# Fitting a nanobody to an eL8-family ribosomal protein

A proline on a target helix offers its nonpolar ring to several nanobody side chains at once. The target is a ribosomal protein eL8/eL30/eS12/Gadd45 domain-containing protein from Bacillota.

Target sequence: MRCTSGWRGRWRRMDKELSLLGLCRKAGKLQWGFDMCRESARAKKAALLVAAADVSEKTYKNLRYEADRAGIRAVRLSADMAELGRACGIRAGVASVEDPGFAKAILKERGDRDPGEKEE

Starting nanobody: QVQLQESGGGLVQAGDSLRLSCTTSGSTFGFYRMGWFRQAPGEEREFGASIGSRGRTNYADSVKGRFTISRDNAKNTVYLQMNSLKAEDTAVYYCAARLAFALPGESGYAYWGQGTQVTVSS

The two are predicted to dock like this:
Amino acid sequence: MRCTSGWRGRWRRMDKELSLLGLCRKAGKLQWGFDMCRESARAKKAALLVAAADVSEKTYKNLRYEADRAGIRAVRLSADMAELGRACGIRAGVASVEDPGFAKAILKERGDRDPGEKEE
Amino acid sequence: QVQLQESGGGLVQAGDSLRLSCTTSGSTFGFYRMGWFRQAPGEEREFGASIGSRGRTNYADSVKGRFTISRDNAKNTVYLQMNSLKAEDTAVYYCAARLAFALPGESGYAYWGQGTQVTVSS
């Protein structure tokens, strides 16, 4: 059994990530599936690309490539694909967050504490 | 998704001042670091100045002390005050925006205006 503090911290992060993604979808600001994420990034609509914890490393590498080309981040979620599907009603391992507010909030929950300005 | 419109360029004489403006569309201005870049004919685009969502500024050495970047979040507008202009400041000036949490460096600037010409006659 993992430490209760570490286990609870991971569980809370997962719940908050899924809640934010669900709200993002309800707001019409979520795209999902690799092709839609690629188009979202290339059209400069994406603020953040996310991948379920259990997507293959190849899929994640390809997602990161698209994010890098668009000047945005790609991150791996704490939630797996099944959890993402149940919480957000999507059948995909990757998604594009098309709102900077939701993107910032998700990054904060991932432990990217104070994801403030990057210097030039 | 984010549209940028520069204004304020023109022809001036060396020593003059000029103020450029860049207005952004939408309600997400506060998430962006704004920058001014310039490109002289036949040269690569170069960084001039940037200002973060909380007001932190950075300047290229070539303009430091002469140019001042500022922003008005209520008007979704960023400004470049250019003083003591020199012939070598002649360029197309571009407004650009990046998300504060984007990748570092120029590659993170995803949105660019069409540019405004500044010509400084000596």

Numbering runs sequentially along each chain, without an antibody scheme. All structures and outcomes here are computed predictions about the interface, not measurements.

That proline, target P100, initially meets binder T28 and F31 in CDR1 and L99 and F101 in CDR3. Other binder residues reach target K44, D68 and the glutamate-rich tail. Each variant is built on the current lead, the best design so far, and its mutations are kept only if it takes over.

## The acidic tail and the interface rim

Problem: Binder S50 and N58 in CDR2 graze target E120, and S107 in CDR3 grazes target G71. Is S50->P + N58->M + S107->T likely to harm binding?

Solution: Yes, it is likely harmful. No reliable bound arrangement emerges. Proline may disturb the backbone supporting CDR2, but any of the three mutations could be responsible.

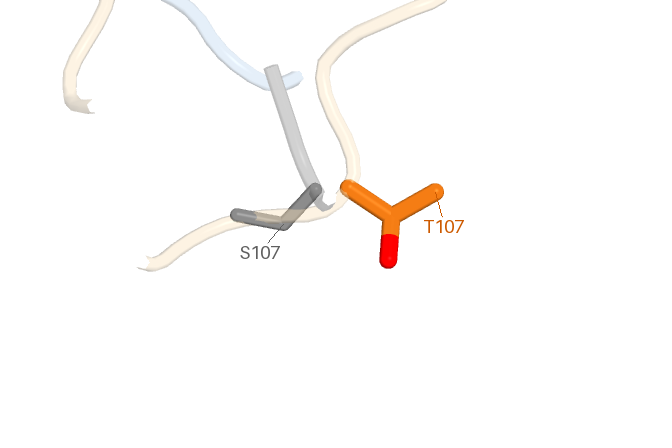
S107->T, with no target residue near enough to draw; close-ups show old side chains in gray, new ones in orange and target residues in blue. Only one of the repeated predictions is pictured each time, with dashes for its possible hydrogen bonds; the text follows the consensus of the predictions, so the two can differ.

Problem: Binder R56 in CDR2 has no lasting contact with the target. Would R56->N be preferred over the current lead?

Solution: No, neither is predicted to bind better. The asparagine brushes target E117 and binder L103 meets target I72, while binder R33 loses its salt bridge to target E120. These changes may offset one another.

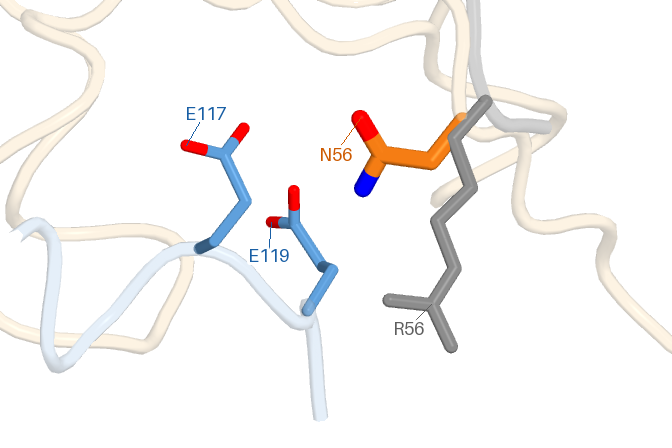
R56->N with target E117 and E119.

Problem: Binder F31 lies against target P100, G101 and K104. In CDR3, R98 skims target K118 and E120, and L103 rests on target D68. In what direction, if any, would F31->K + R98->Y + L103->F move binding?

Solution: Sharply downward, the prediction says. The complex becomes uncertain. Replacing an aromatic ring with a positive charge beside target K104 is a plausible cause, though it is not tested alone.

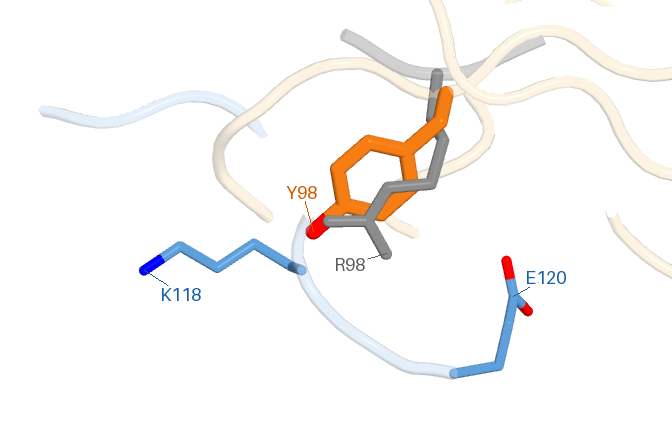
R98->Y laid onto the earlier design's pose, with target K118 and E120.

Problem: Binder S107 only brushes target G71. True or false: S107->F weakens predicted binding.

Solution: False; modelled binding barely shifts, and the current lead stays. The ring also just brushes target G71, while binder F101 picks up target P115. In this setting the added bulk seems to find little use.

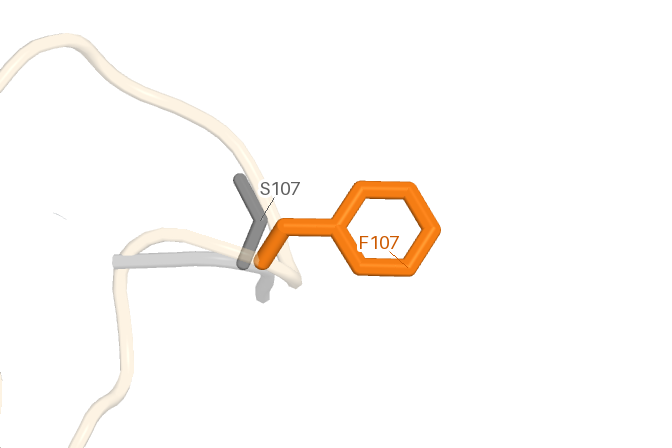
S107->F, with no target residue close enough to draw.

## Along the CDR3 loop

Problem: Binder G105 in CDR3 makes faint contact with target E119. Is G105->S likely to harm binding?

Solution: No, it is likely beneficial, and this variant becomes the current lead. The serine has no steady partner, but hydrogen bonds appear from binder S53 to target E117 and from binder R98 to the backbone of target K118. Replacing flexible glycine may help indirectly by settling the loop.

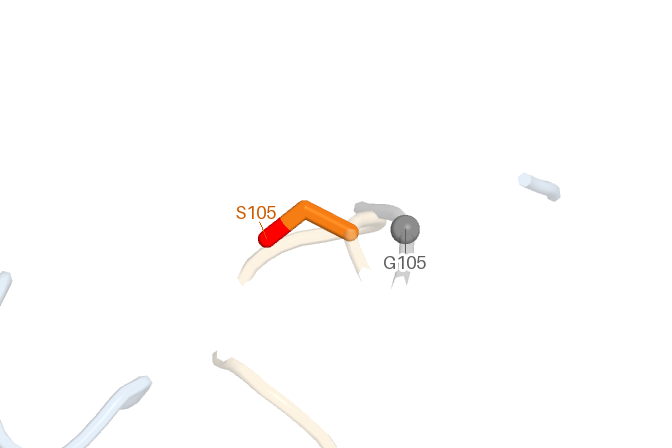
G105->S, with no target residue within drawing range.

Problem: Binder A100 in CDR3 sits against target E117 and shares a backbone hydrogen bond with target K118. Would A100->W be preferred for engaging the target?

Solution: No, the current lead is predicted to bind better. Tryptophan lies against target K104 and D114 instead. Binder R56 gains a hydrogen bond to the backbone of target E117, but binder R98 loses its bond to target K118. The large ring probably displaces the tail.

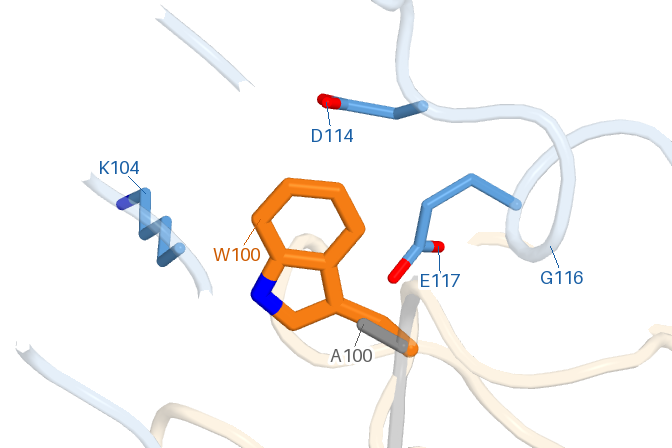
A100->W with target K104, D114, G116 and E117.

Problem: Binder L103 now lightly touches target D68, G71 and R73. Which way, if any, would L103->P move binding?

Solution: Steeply downward in the prediction, with no dependable pose. Such light contacts hardly explain the loss. Proline restricts the backbone and lacks an amide hydrogen, so it may distort CDR3.

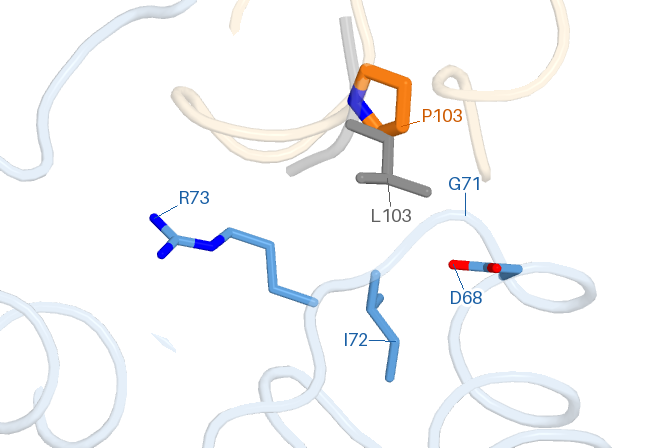
L103->P laid onto the earlier design's pose, with target D68, G71, I72 and R73.

Problem: Binder Y109 in CDR3 leans on target E120 and hydrogen-bonds to it. True or false: Y109->R makes a weaker binder.

Solution: True, predicted binding is far weaker, and the nanobody cannot be placed with confidence. Arginine might seem a natural partner for glutamate, but the tyrosine ring may supply shape or loop support that charge cannot replace.

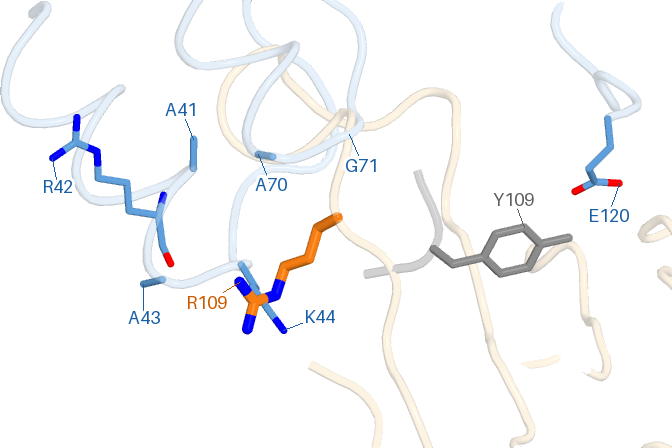
Y109->R laid onto the earlier design's pose, with target residues including K44, A70, G71 and E120.

Problem: Binder L99 contacts target A47 and P100, binder A100 holds target E117 and K118, and binder A102 skims target G71, R73 and K118. Is L99->W + A100->W + A102->K likely to be harmful?

Solution: Yes, likely very harmful. No convincing complex results. Three enlargements so close together may overcrowd CDR3. A100->W is already unfavorable alone, but the shares of the other two are unknown.

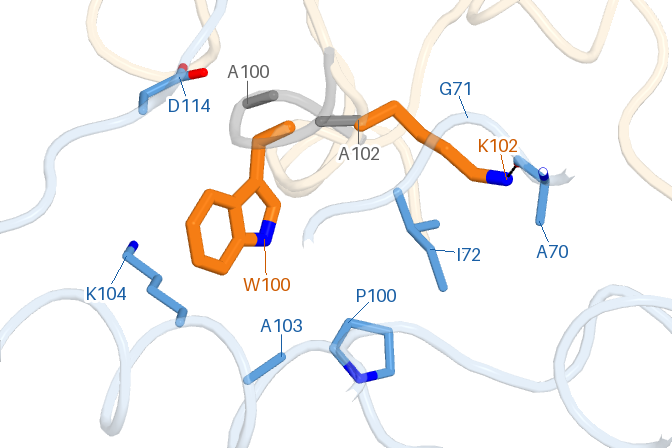
A100->W + A102->K with target residues including G71, I72, P100, K104 and D114.

## The helical faces and their neighbors

Problem: Binder S107 lies at the fringe of target D68, A70 and G71. Would S107->G be preferred over the current lead?

Solution: No, the current lead is expected to bind far better. The pose shifts: binder L103 gains target R73, but binder S50 and S53 lose hydrogen bonds to target E120 and E117, respectively. Glycine may loosen CDR3 enough to disturb contacts elsewhere.

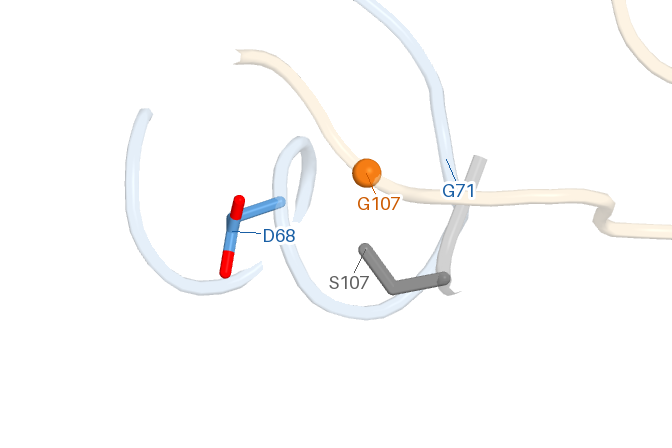
S107->G with the old binder laid onto the new pose, beside target D68 and G71.

Problem: Binder F101 nestles among target P100, A103, K104 and L107. Binder S107 grazes target D68, A70 and G71, and the backbone of binder A110, also in CDR3, hydrogen-bonds to target K44. In what direction, if any, would F101->W + S107->F + A110->P move binding?

Solution: Upward, by prediction, and all three mutations join S105 in the current lead. W101 keeps the old contacts and adds a hydrogen bond to the backbone of target A47, which suits its ring NH. F107 lies against target Y65, D68 and R69. P110 keeps the bond to target K44 and contacts target G71.

Larger aromatic surfaces and a stiffer loop may cooperate. No single mutation earns the credit, and S107->F alone was neutral in the starting design.

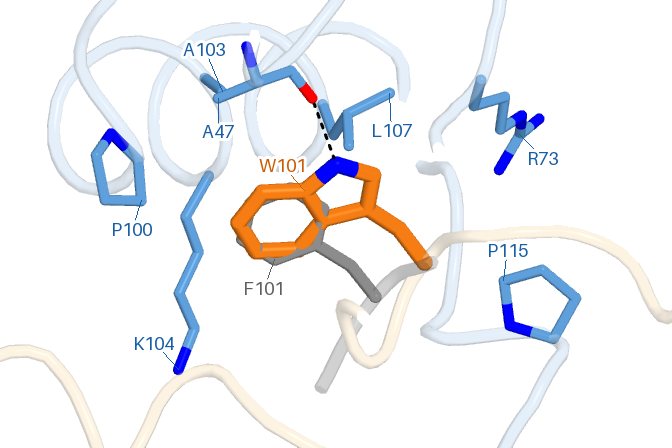
F101->W with target A47, R73, P100, A103, K104, L107 and P115.

Problem: Binder A100 now rests against target D114. True or false: in this setting, A100->W weakens binding.

Solution: True, computed binding weakens. Tryptophan still meets target D114, but binder S53 loses its hydrogen bonds to target E117 and binder L99 leaves target I72. In both settings, bulk here seems to cost contacts elsewhere.

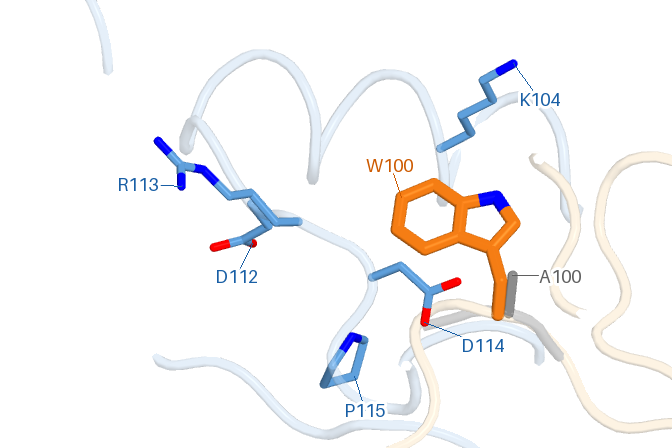
A100->W with target K104, D112, R113, D114 and P115.

Problem: Binder R98 now forms a salt bridge with target E120. Is R98->K likely to harm binding?

Solution: No, it is likely beneficial, and K98 enters the current lead. Lysine merely grazes target G71, and binder L103 gains target R73. The salt bridge goes, as do the packing of binder N58 and Y109 against target E120 and the bond from binder R56 to target E117. The contacts do not readily explain this improvement.

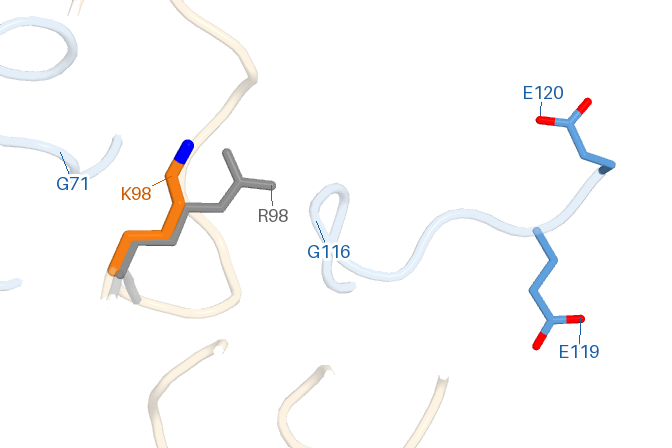
R98->K with target G71, G116, E119 and E120.

Problem: Binder F107 covers target Y65, D68 and R69. Would F107->G be preferred for engaging the target?

Solution: No, the current lead is predicted to bind far better. Glycine keeps no steady contact, binder L99 loses target I72, and binder A102 loses target G71 and I72. Since glycine was also very unfavorable in place of serine, added flexibility may matter alongside the missing ring.

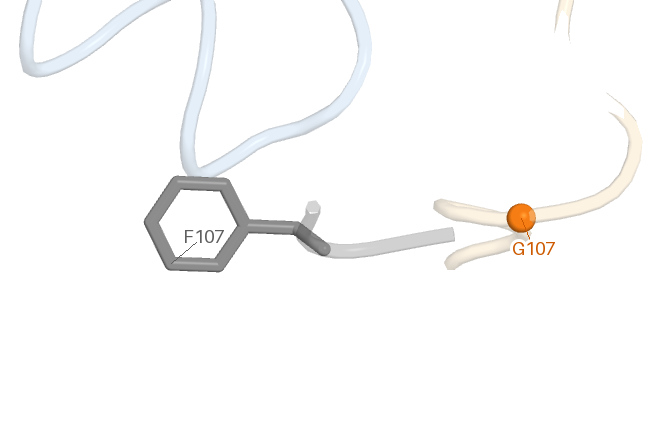
F107->G with the old binder laid onto the new pose and no target residue near enough to draw.

## The patch around target P100

Problem: Binder F31 presses against target P100, G101 and K104. Which way, if any, would F31->W move binding?

Solution: Far downward, as modelled. Tryptophan retains target P100 and G101 but loses K104. Binder Y111 gains a hydrogen bond to the backbone of target K44, yet binder L99, A102 and S105 lose target I72, G71 and D68, respectively. The larger ring may nudge CDR3 out of position.

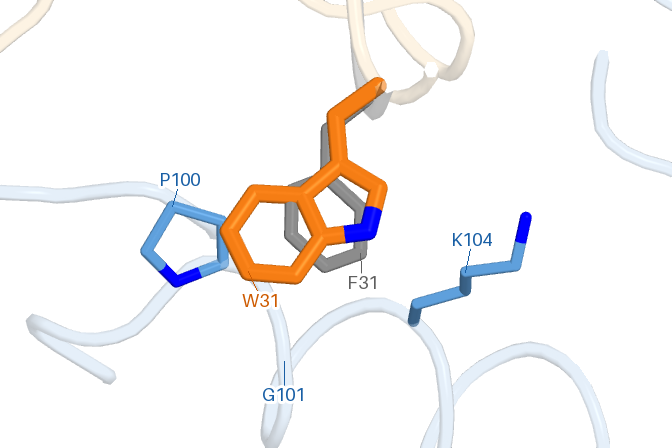
F31->W with target P100, G101 and K104.

Problem: Binder W101 hydrogen-bonds to the backbone of target A47 and sits among target R73, P100, A103, K104 and L107. True or false: W101->L makes a weaker binder.

Solution: True, it is predicted to be much weaker, and no trustworthy pose remains. Leucine is hydrophobic, but its side chain cannot donate that hydrogen bond and probably fills too little of the space.

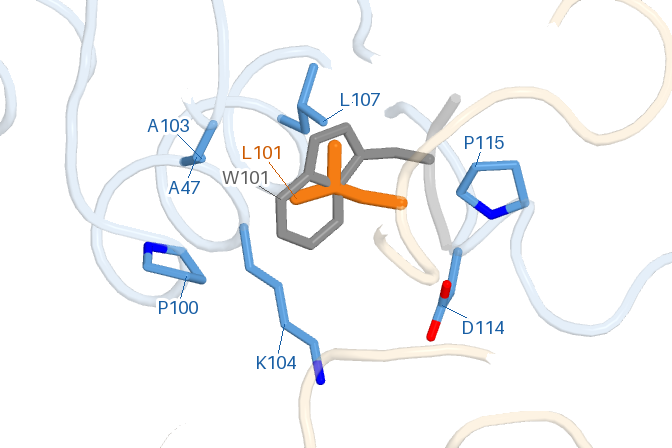
W101->L with target residues including A47, P100, A103, K104 and L107.

Problem: Binder F31 contacts target P100, G101 and K104, binder L99 contacts target A47 and I72, and binder A100 skims target D114 and P115. Is F31->S + L99->F + A100->R likely to harm binding?

Solution: Yes, likely severely. The prediction yields no settled complex. Removing the CDR1 ring while enlarging two CDR3 residues could leave a gap in one place and crowding in another, though the effects cannot be separated.

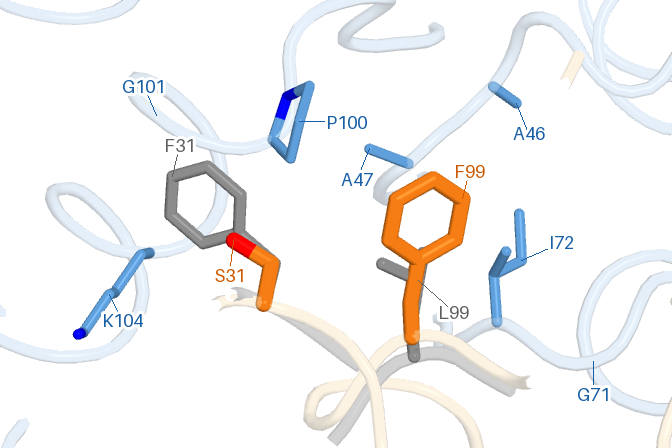
F31->S + L99->F laid onto the earlier design's pose, with target residues including A47, I72, P100, G101 and K104.

## The whole interface

The best design carries R98->K + F101->W + G105->S + S107->F + A110->P. It is predicted to bind far better than the starting nanobody, with a confidently modelled interface.

Final sequence: QVQLQESGGGLVQAGDSLRLSCTTSGSTFGFYRMGWFRQAPGEEREFGASIGSRGRTNYADSVKGRFTISRDNAKNTVYLQMNSLKAEDTAVYYCAAKLAWALPSEFGYPYWGQGTQVTVSS

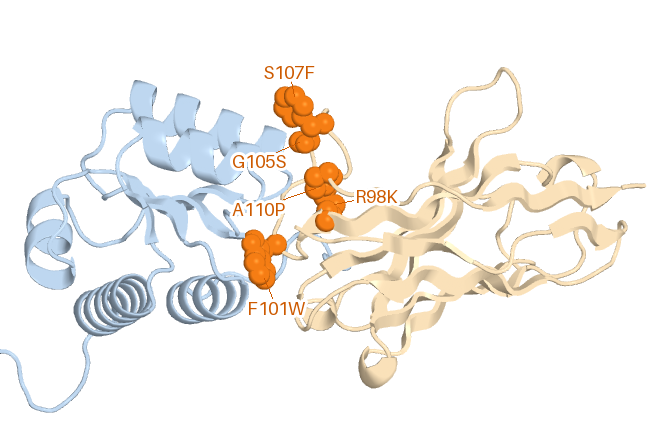
The final complex, with the target pale blue, the binder pale orange and side chains that differ from the start as orange spheres.

The predictions favor well-fitted aromatic rings on the target's helices. Around target P100, that means phenylalanine at binder position 31 and tryptophan at 101, where it also bonds to the backbone of target A47. Binder F107 covers target Y65, D68 and R69 when accompanied by W101 and P110.

Between these rings, the favored design sets nonpolar binder L99 against target A47 and I72, and small A102 against target G71 and I72. Binder P110 and Y111 hold target K44, while binder R33, S53, R54 and R56 hydrogen-bond to the target's tail. Alanine at binder position 100, serine at 105 and lysine at 98 are preferred to the alternatives tried, despite modest direct contacts.

The predictions argue against tryptophan at binder positions 31 and 100, leucine at 101, proline at 103, glycine at 107 and arginine at 109. They favor side chains sized to each patch and a CDR3 that holds its shape over bulk or charge for its own sake.